Biochemist: The target is a YbaB/EbfC DNA-binding family protein from Actinokineospora: MTIAQQLNAITASATGPHGIEVTVNLEGKLIALTLGTAQRHMTATQLAAEIHTLTRTAATTALSQGMTVLAPYTDLLD

The starting binder is a nanobody: QVQLQESGGGLVQAGGSLRLSCTTSGFTSNRYIMSWFRQAPGEEREFVGAINNRGGTAFYADSVKGRFTISRDNAKNTFYLQMNSLKTEDTAVYYCAAFLWPREDEKPSVYWGQGTQVTVSS

Predicted complex (target, then binder):
Amino acid sequence: MTIAQQLNAITASATGPHGIEVTVNLEGKLIALTLGTAQRHMTATQLAAEIHTLTRTAATTALSQGMTVLAPYTDLLD
Amino acid sequence: QVQLQESGGGLVQAGGSLRLSCTTSGFTSNRYIMSWFRQAPGEEREFVGAINNRGGTAFYADSVKGRFTISRDNAKNTFYLQMNSLKTEDTAVYYCAAFLWPREDEKPSVYWGQGTQVTVSS
């Protein structure tokens, strides 16, 4: 796979204690969300807060993957 | 802190050329890669090319290789994307991005510009 293909394919997921799963791309934008049945036990405010937290977690993971793909092409890491 | 501002987008005929600029400020270290991405309507953002900070070595997506050139002017804190032999499929919003590998006491990060529109007419 090319660098462009590797970067364009990056996604990362995070799963919360209530079974909520979020998936983001390299930009950190939400591209998939699974609420499952756990949502029946949460208010809208609790749901939004957990999704926000999971999105930040997943975004950190996605960025780490992008940095790994790019690392061989830097002069700074050798 | 880190700020990226793209400019130079516009309307251009197929076969033409356009140069985009990315003016940078606020970097506290030299451990970064500058890159260009683009996003066409209804598509995900895709990688165009990148240039490292120190060596000036650039690399490109296959779709633009040989037509696009990334360069820098350190005196102006500006990175360029020279786009030649433009095709209608190059129509997109172009973004510059900085990927930073700070030293062990800072988190790695990415910063995105706001984008500049390039429209290639037939």

Where do they meet?

Structural biologist: The structures and binding outcomes here are all computed predictions, not measurements. Numbering runs sequentially along each chain, without an antibody scheme. The site is largely helical. The binder's CDR3 loop covers a hydrophobic patch at target Leu63, Met67 and Leu70, while CDR1 and CDR2 reach target Thr74 and Tyr73. The framework meets the target's N-terminal helix and its loop at Leu26 and Glu27.

Biochemist: Is valine in place of binder Phe99 likely to harm binding?

Structural biologist: No, it is predicted to be about neutral. This CDR3 phenylalanine lies against target Leu63, Met67 and Leu70, and valine keeps only Leu70. The pose shifts and binder Arg54 meets target Glu27, perhaps compensating. The starting design stays.

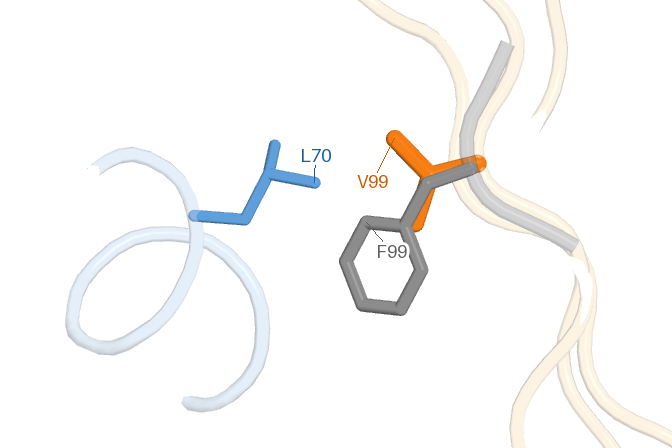
Valine (orange) in place of binder Phe99 (gray), with target Leu70 (blue) and the earlier binder overlaid on the variant's pose. Dashes in these pictures mark polar contacts in a single prediction; a bond that most other predictions lack is treated as absent in the text.

Biochemist: Is glutamine in place of binder Pro108 expected to enhance or reduce affinity?

Structural biologist: It is expected to reduce it. This CDR3 proline rests on target Met67, and the variant has no reliable placement. A polar amide may suit that greasy surface poorly. Proline stays.

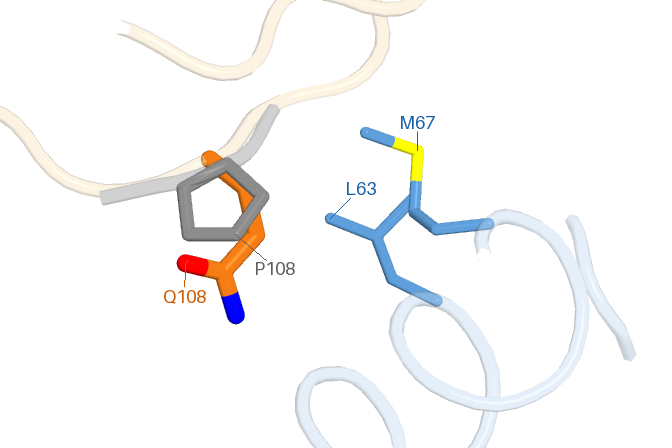
Glutamine in place of binder Pro108, overlaid on the earlier pose beside target Leu63 and Met67.

Biochemist: Would you expect arginine in place of binder Thr57 to help engagement?

Structural biologist: Yes, it is predicted to help. Threonine, in CDR2, has no consistent contact, and arginine only grazes target Tyr73. The pose shifts and binder Arg54 settles against target Asp75, so the benefit may be indirect. This becomes the best design so far.

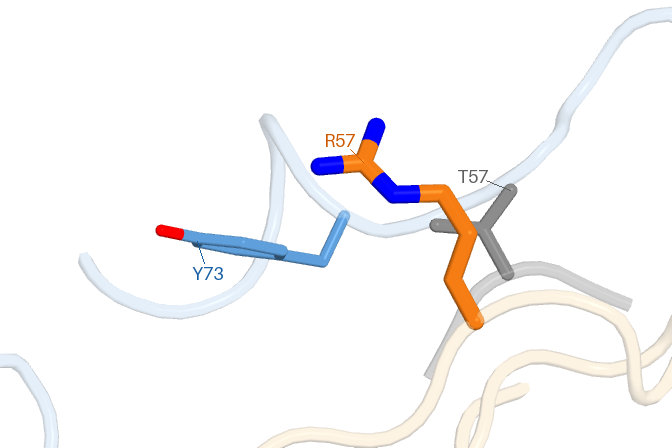
Arginine in place of binder Thr57, with target Tyr73.

Biochemist: Would you expect tyrosine in place of binder Pro108 to loosen that design's hold?

Structural biologist: No, the modelled hold tightens. Proline reaches only target Met67, whereas tyrosine also covers Leu63 and Ser64. The broad ring probably buries more of the helix, outweighing a lost contact between binder Ile33 and target Leu70. Tyr108 is carried forward with Arg57.

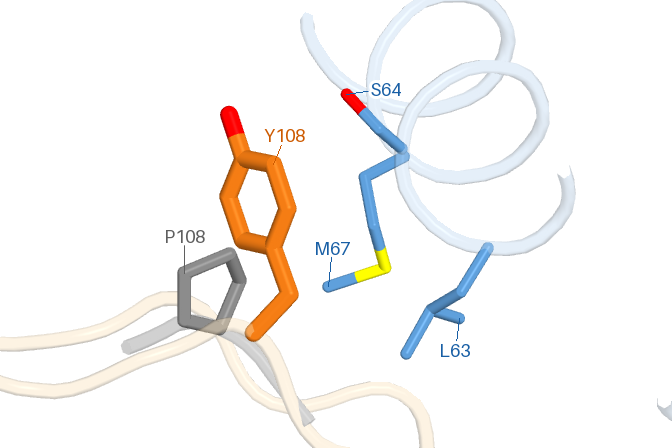
Tyrosine in place of binder Pro108, with target Leu63, Ser64 and Met67.

Biochemist: Suppose tyrosine were in place of binder Phe99. Would this be a poorer binder?

Structural biologist: Yes, a far poorer one, by prediction. Phenylalanine's packing against target Leu63, Met67 and Leu70 gives way to an uncertain pose. Tyrosine adds only a hydroxyl, which may be crowded or lack a hydrogen-bond partner among those nonpolar residues. Phenylalanine stays.

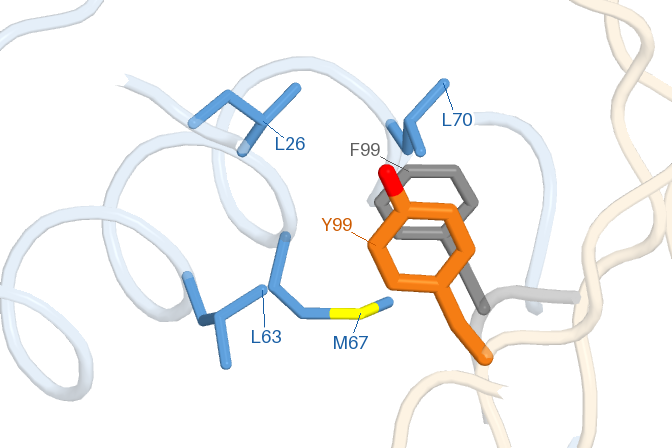
Tyrosine in place of binder Phe99, with target Leu26, Leu63, Met67 and Leu70.

Biochemist: Is serine in place of binder Asn52 likely to be harmful?

Structural biologist: No, predicted binding is much the same. In CDR2, asparagine brushes target Tyr73, while serine hydrogen-bonds to target Asp75, and binder Ile33 regains target Leu70. The new bond may merely replace one to water. The replacement is not kept.

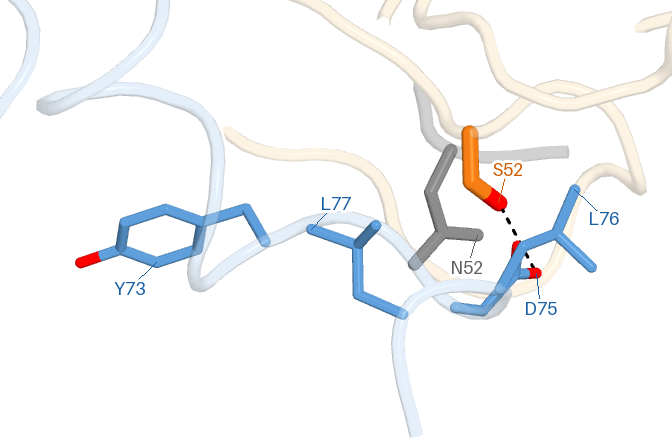
Serine in place of binder Asn52, with target Tyr73, Asp75, Leu76 and Leu77.

Biochemist: Is tyrosine in place of binder Trp101 expected to raise or lower affinity?

Structural biologist: It is expected to do neither. This CDR3 tryptophan covers target Met67, Leu70, Ala71 and Thr74. Tyrosine trades Leu70 for Leu76 and hydrogen-bonds to the backbone of Met67 and Ala71. Binder Ile33 also picks up target Leu70, and binder Arg54 gains a backbone hydrogen bond with target Asp75. It looks like an even exchange, and tryptophan stays.

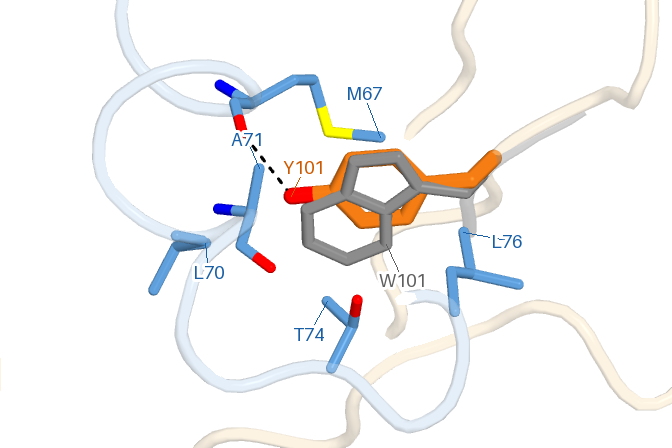
Tyrosine in place of binder Trp101, with target Met67, Leu70, Ala71, Thr74 and Leu76.

Biochemist: Would you expect leucine in place of binder Trp101 to help engagement?

Structural biologist: No, it is predicted to hinder it severely, so tryptophan remains. The variant cannot be placed with confidence. Leucine is hydrophobic, but probably cannot span target Met67 to Thr74 as either aromatic side chain does.

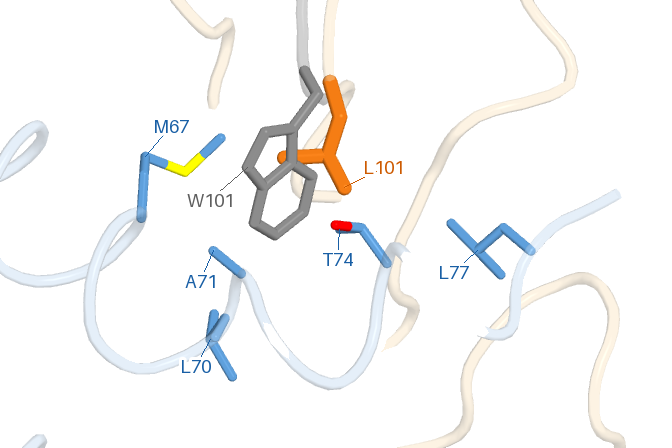
Leucine in place of binder Trp101, overlaid on the earlier pose beside target Met67, Leu70, Ala71 and Thr74.

Biochemist: Would phenylalanine in place of binder Arg31 loosen the hold?

Structural biologist: Yes, the predicted hold loosens greatly, leaving no dependable pose. This CDR1 arginine has no regular partner on the target, so the contacts do not explain the loss. Arginine is retained.

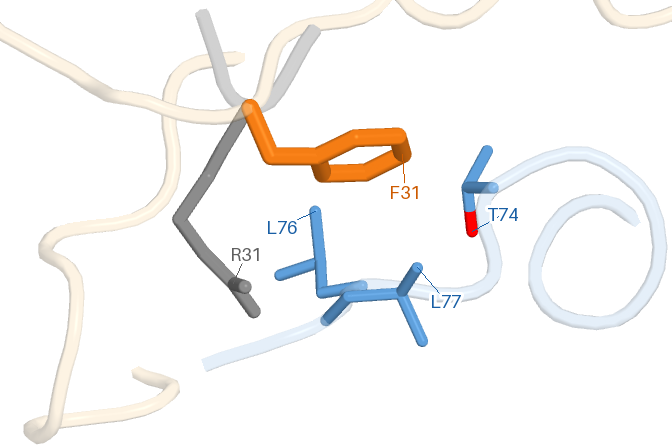
Phenylalanine in place of binder Arg31, with target Thr74, Leu76 and Leu77.

Biochemist: Suppose leucine were in place of binder Val110. Would the binder be poorer?

Structural biologist: No, it is predicted to be better. Valine, in CDR3, touches target Leu63, and leucine keeps that contact while reaching target Leu26. One extra carbon seems to let it bridge the helix and the loop. Leu110 joins Arg57 and Tyr108 in the best design so far.

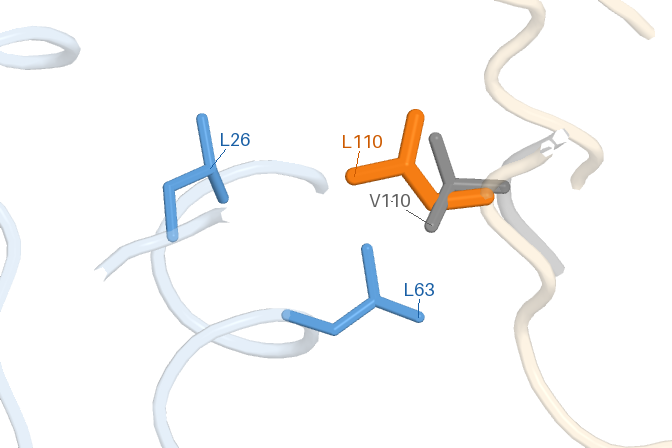
Leucine in place of binder Val110, with target Leu26 and Leu63.

Biochemist: Is glycine in place of binder Asp105 likely to harm binding?

Structural biologist: No, the computed effect is about neutral. Neither residue makes a lasting target contact from this part of CDR3, which may be why the charge is dispensable. Aspartate stays.

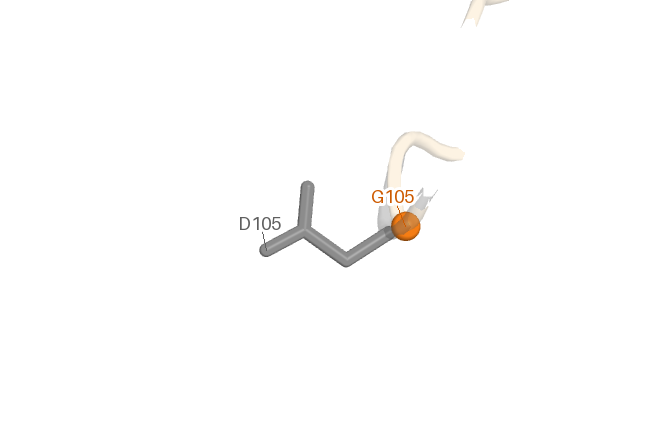
Glycine in place of binder Asp105, with no target residue near enough to draw.

Biochemist: In the best design so far, is valine in place of binder Phe99 expected to enhance or reduce affinity?

Structural biologist: It is expected to reduce it sharply. Phenylalanine now touches target Leu26 as well as Leu63, Met67 and Leu70, and valine leaves the pose unresolved. The starting design tolerates this same replacement, so perhaps the present interface is less free to shift around a gap. Phenylalanine is kept.

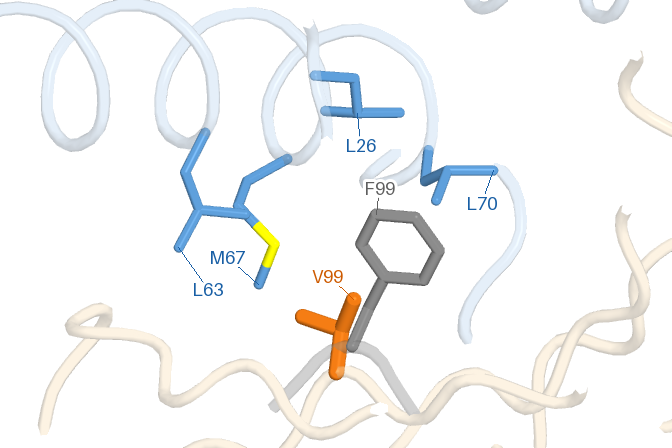
Valine in place of binder Phe99, overlaid on the earlier pose beside target Leu26, Leu63, Met67 and Leu70.

Biochemist: Would you expect phenylalanine in place of binder Ile33 to help engagement?

Structural biologist: No, modelled engagement is much worse. Both side chains reach from CDR1 to target Tyr73 and Thr74, but binder Trp101 loses target Ala71. The larger ring may disturb neighbouring packing, though that hardly explains so large a drop. Isoleucine stays.

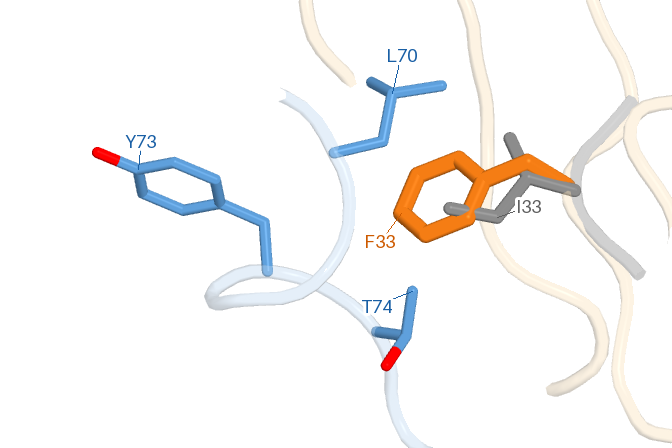
Phenylalanine in place of binder Ile33, with target Leu70, Tyr73 and Thr74.

Biochemist: Would tryptophan in place of binder Arg57 loosen the hold?

Structural biologist: Yes, it is predicted to loosen it greatly. Arginine has no persistent contact in this design, while tryptophan lies against target His52, Thr55, Arg56 and Ala59 in a different pose. The big ring may favor another, poorer arrangement. Arginine remains.

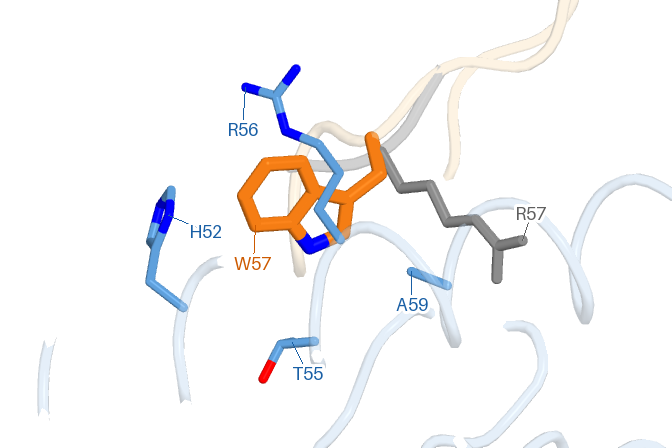
Tryptophan in place of binder Arg57, with target His52, Thr55, Arg56 and Ala59 and the earlier binder overlaid on the variant's pose.

Biochemist: Suppose histidine were in place of binder Ile33. Would that make a poorer binder?

Structural biologist: Yes, a much poorer one in the prediction. Isoleucine rests against target Tyr73 and Thr74, whereas the variant finds no convincing placement. A flat, polar ring may fit badly where a branched aliphatic chain sits. The replacement is dropped.

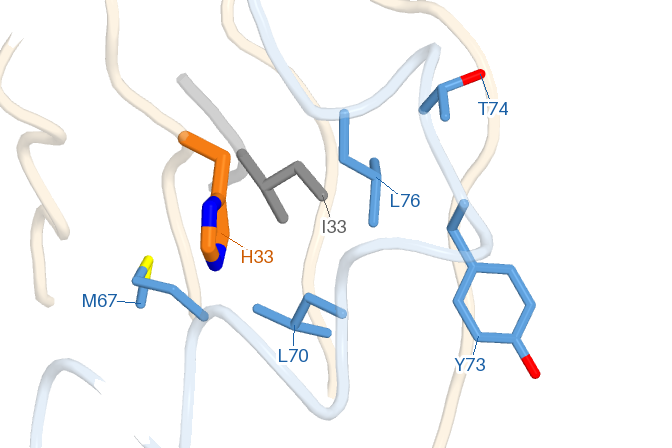
Histidine in place of binder Ile33, with target Met67, Leu70, Tyr73, Thr74 and Leu76.

Biochemist: Is phenylalanine in place of binder Leu100 likely to be harmful?

Structural biologist: No, it is predicted to be roughly neutral. Either side chain only skims target Met67 from CDR3, so the added bulk apparently buys no useful packing. Leucine stays.

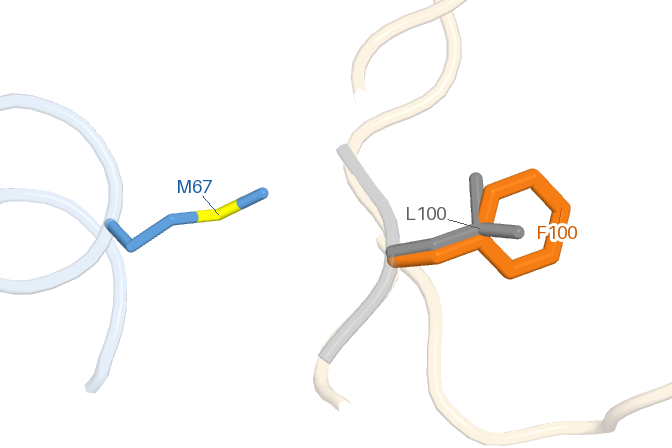
Phenylalanine in place of binder Leu100, with target Met67.

Biochemist: Is arginine in place of binder Trp101 expected to raise or lower affinity?

Structural biologist: It is expected to lower it steeply. Tryptophan lies across target Met67, Leu70 and Ala71, and with arginine no trustworthy pose emerges. Losing the ring and bringing a charge to that nonpolar surface are both plausible costs. Tryptophan is kept.

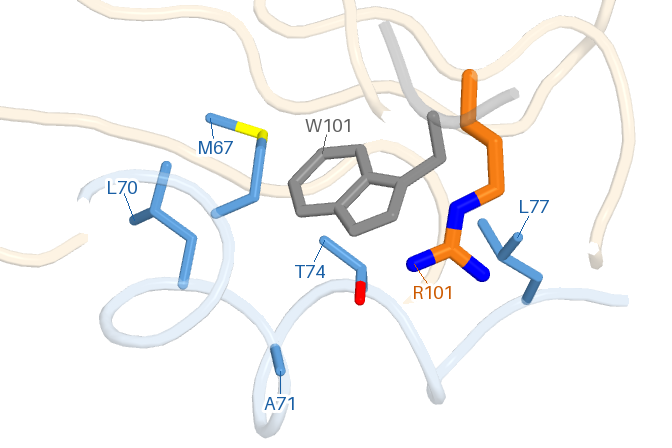
Arginine in place of binder Trp101, with target Met67, Leu70, Ala71 and Thr74.

Biochemist: Would you expect asparagine in place of binder Ile33 to help engagement?

Structural biologist: No, it is predicted to hinder it. Asparagine touches and hydrogen-bonds to target Thr74 but gives up Tyr73. Elsewhere, binder Arg31 hydrogen-bonds to the backbone of target Leu76, binder Glu44 hydrogen-bonds to target Asn25, and binder Trp101 reaches Leu76. These additions apparently do not repay the lost hydrophobic packing, and isoleucine stays.

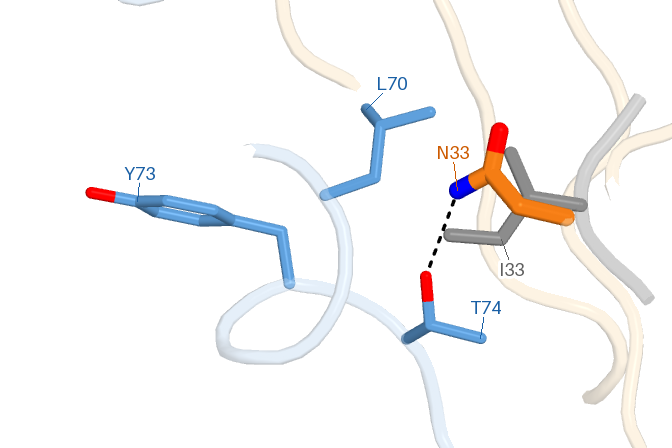
Asparagine in place of binder Ile33, with target Leu70, Tyr73 and Thr74.

Biochemist: Which design ranks highest overall?

Structural biologist: The one with arginine in place of Thr57, tyrosine in place of Pro108 and leucine in place of Val110: QVQLQESGGGLVQAGGSLRLSCTTSGFTSNRYIMSWFRQAPGEEREFVGAINNRGGRAFYADSVKGRFTISRDNAKNTFYLQMNSLKTEDTAVYYCAAFLWPREDEKYSLYWGQGTQVTVSS

Its predicted binding is far better than the starting design's, with moderate confidence in the interface.

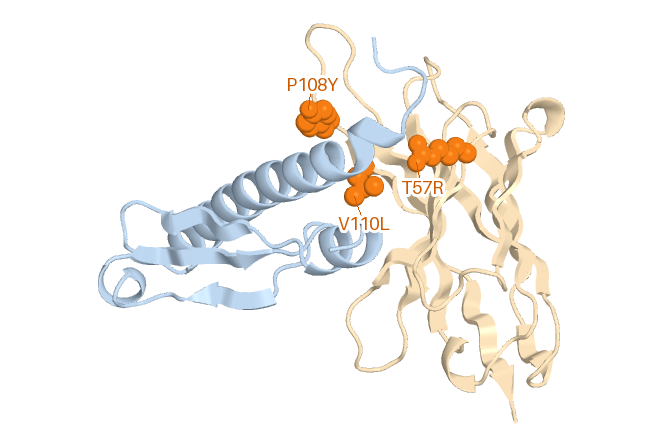
The whole final complex, with the target pale blue, the binder pale orange and binder Arg57, Tyr108 and Leu110 as orange spheres.

Biochemist: What does this target want from a binder?

Structural biologist: The predictions favor broad hydrophobic coverage of target Leu26, Leu63, Met67 and Leu70 by CDR3. On the binder, that means phenylalanine at 99, tryptophan or tyrosine at 101, tyrosine at 108 and leucine at 110. They also favor isoleucine at binder position 33, against target Tyr73 and Thr74, and arginine at binder positions 31 and 57, for reasons direct contacts leave unclear.

Around that core, binder Phe37 meets target Leu26, binder Phe47 and Phe59 rest on the N-terminal helix, and binder Arg45 forms a salt bridge with target Glu27, though no variant tests these. Binder positions 52, 100 and 105 each tolerate the replacement tried, without gain.

The predictions argue against a hydroxyl at binder position 99, or valine there once the other replacements are present. They also disfavor leucine or arginine at 101, glutamine at 108, rings or asparagine at 33, phenylalanine at 31 and tryptophan at 57. In these variants, extra hydrogen bonds bring no predicted advantage, while fuller packing over the hydrophobic patch does.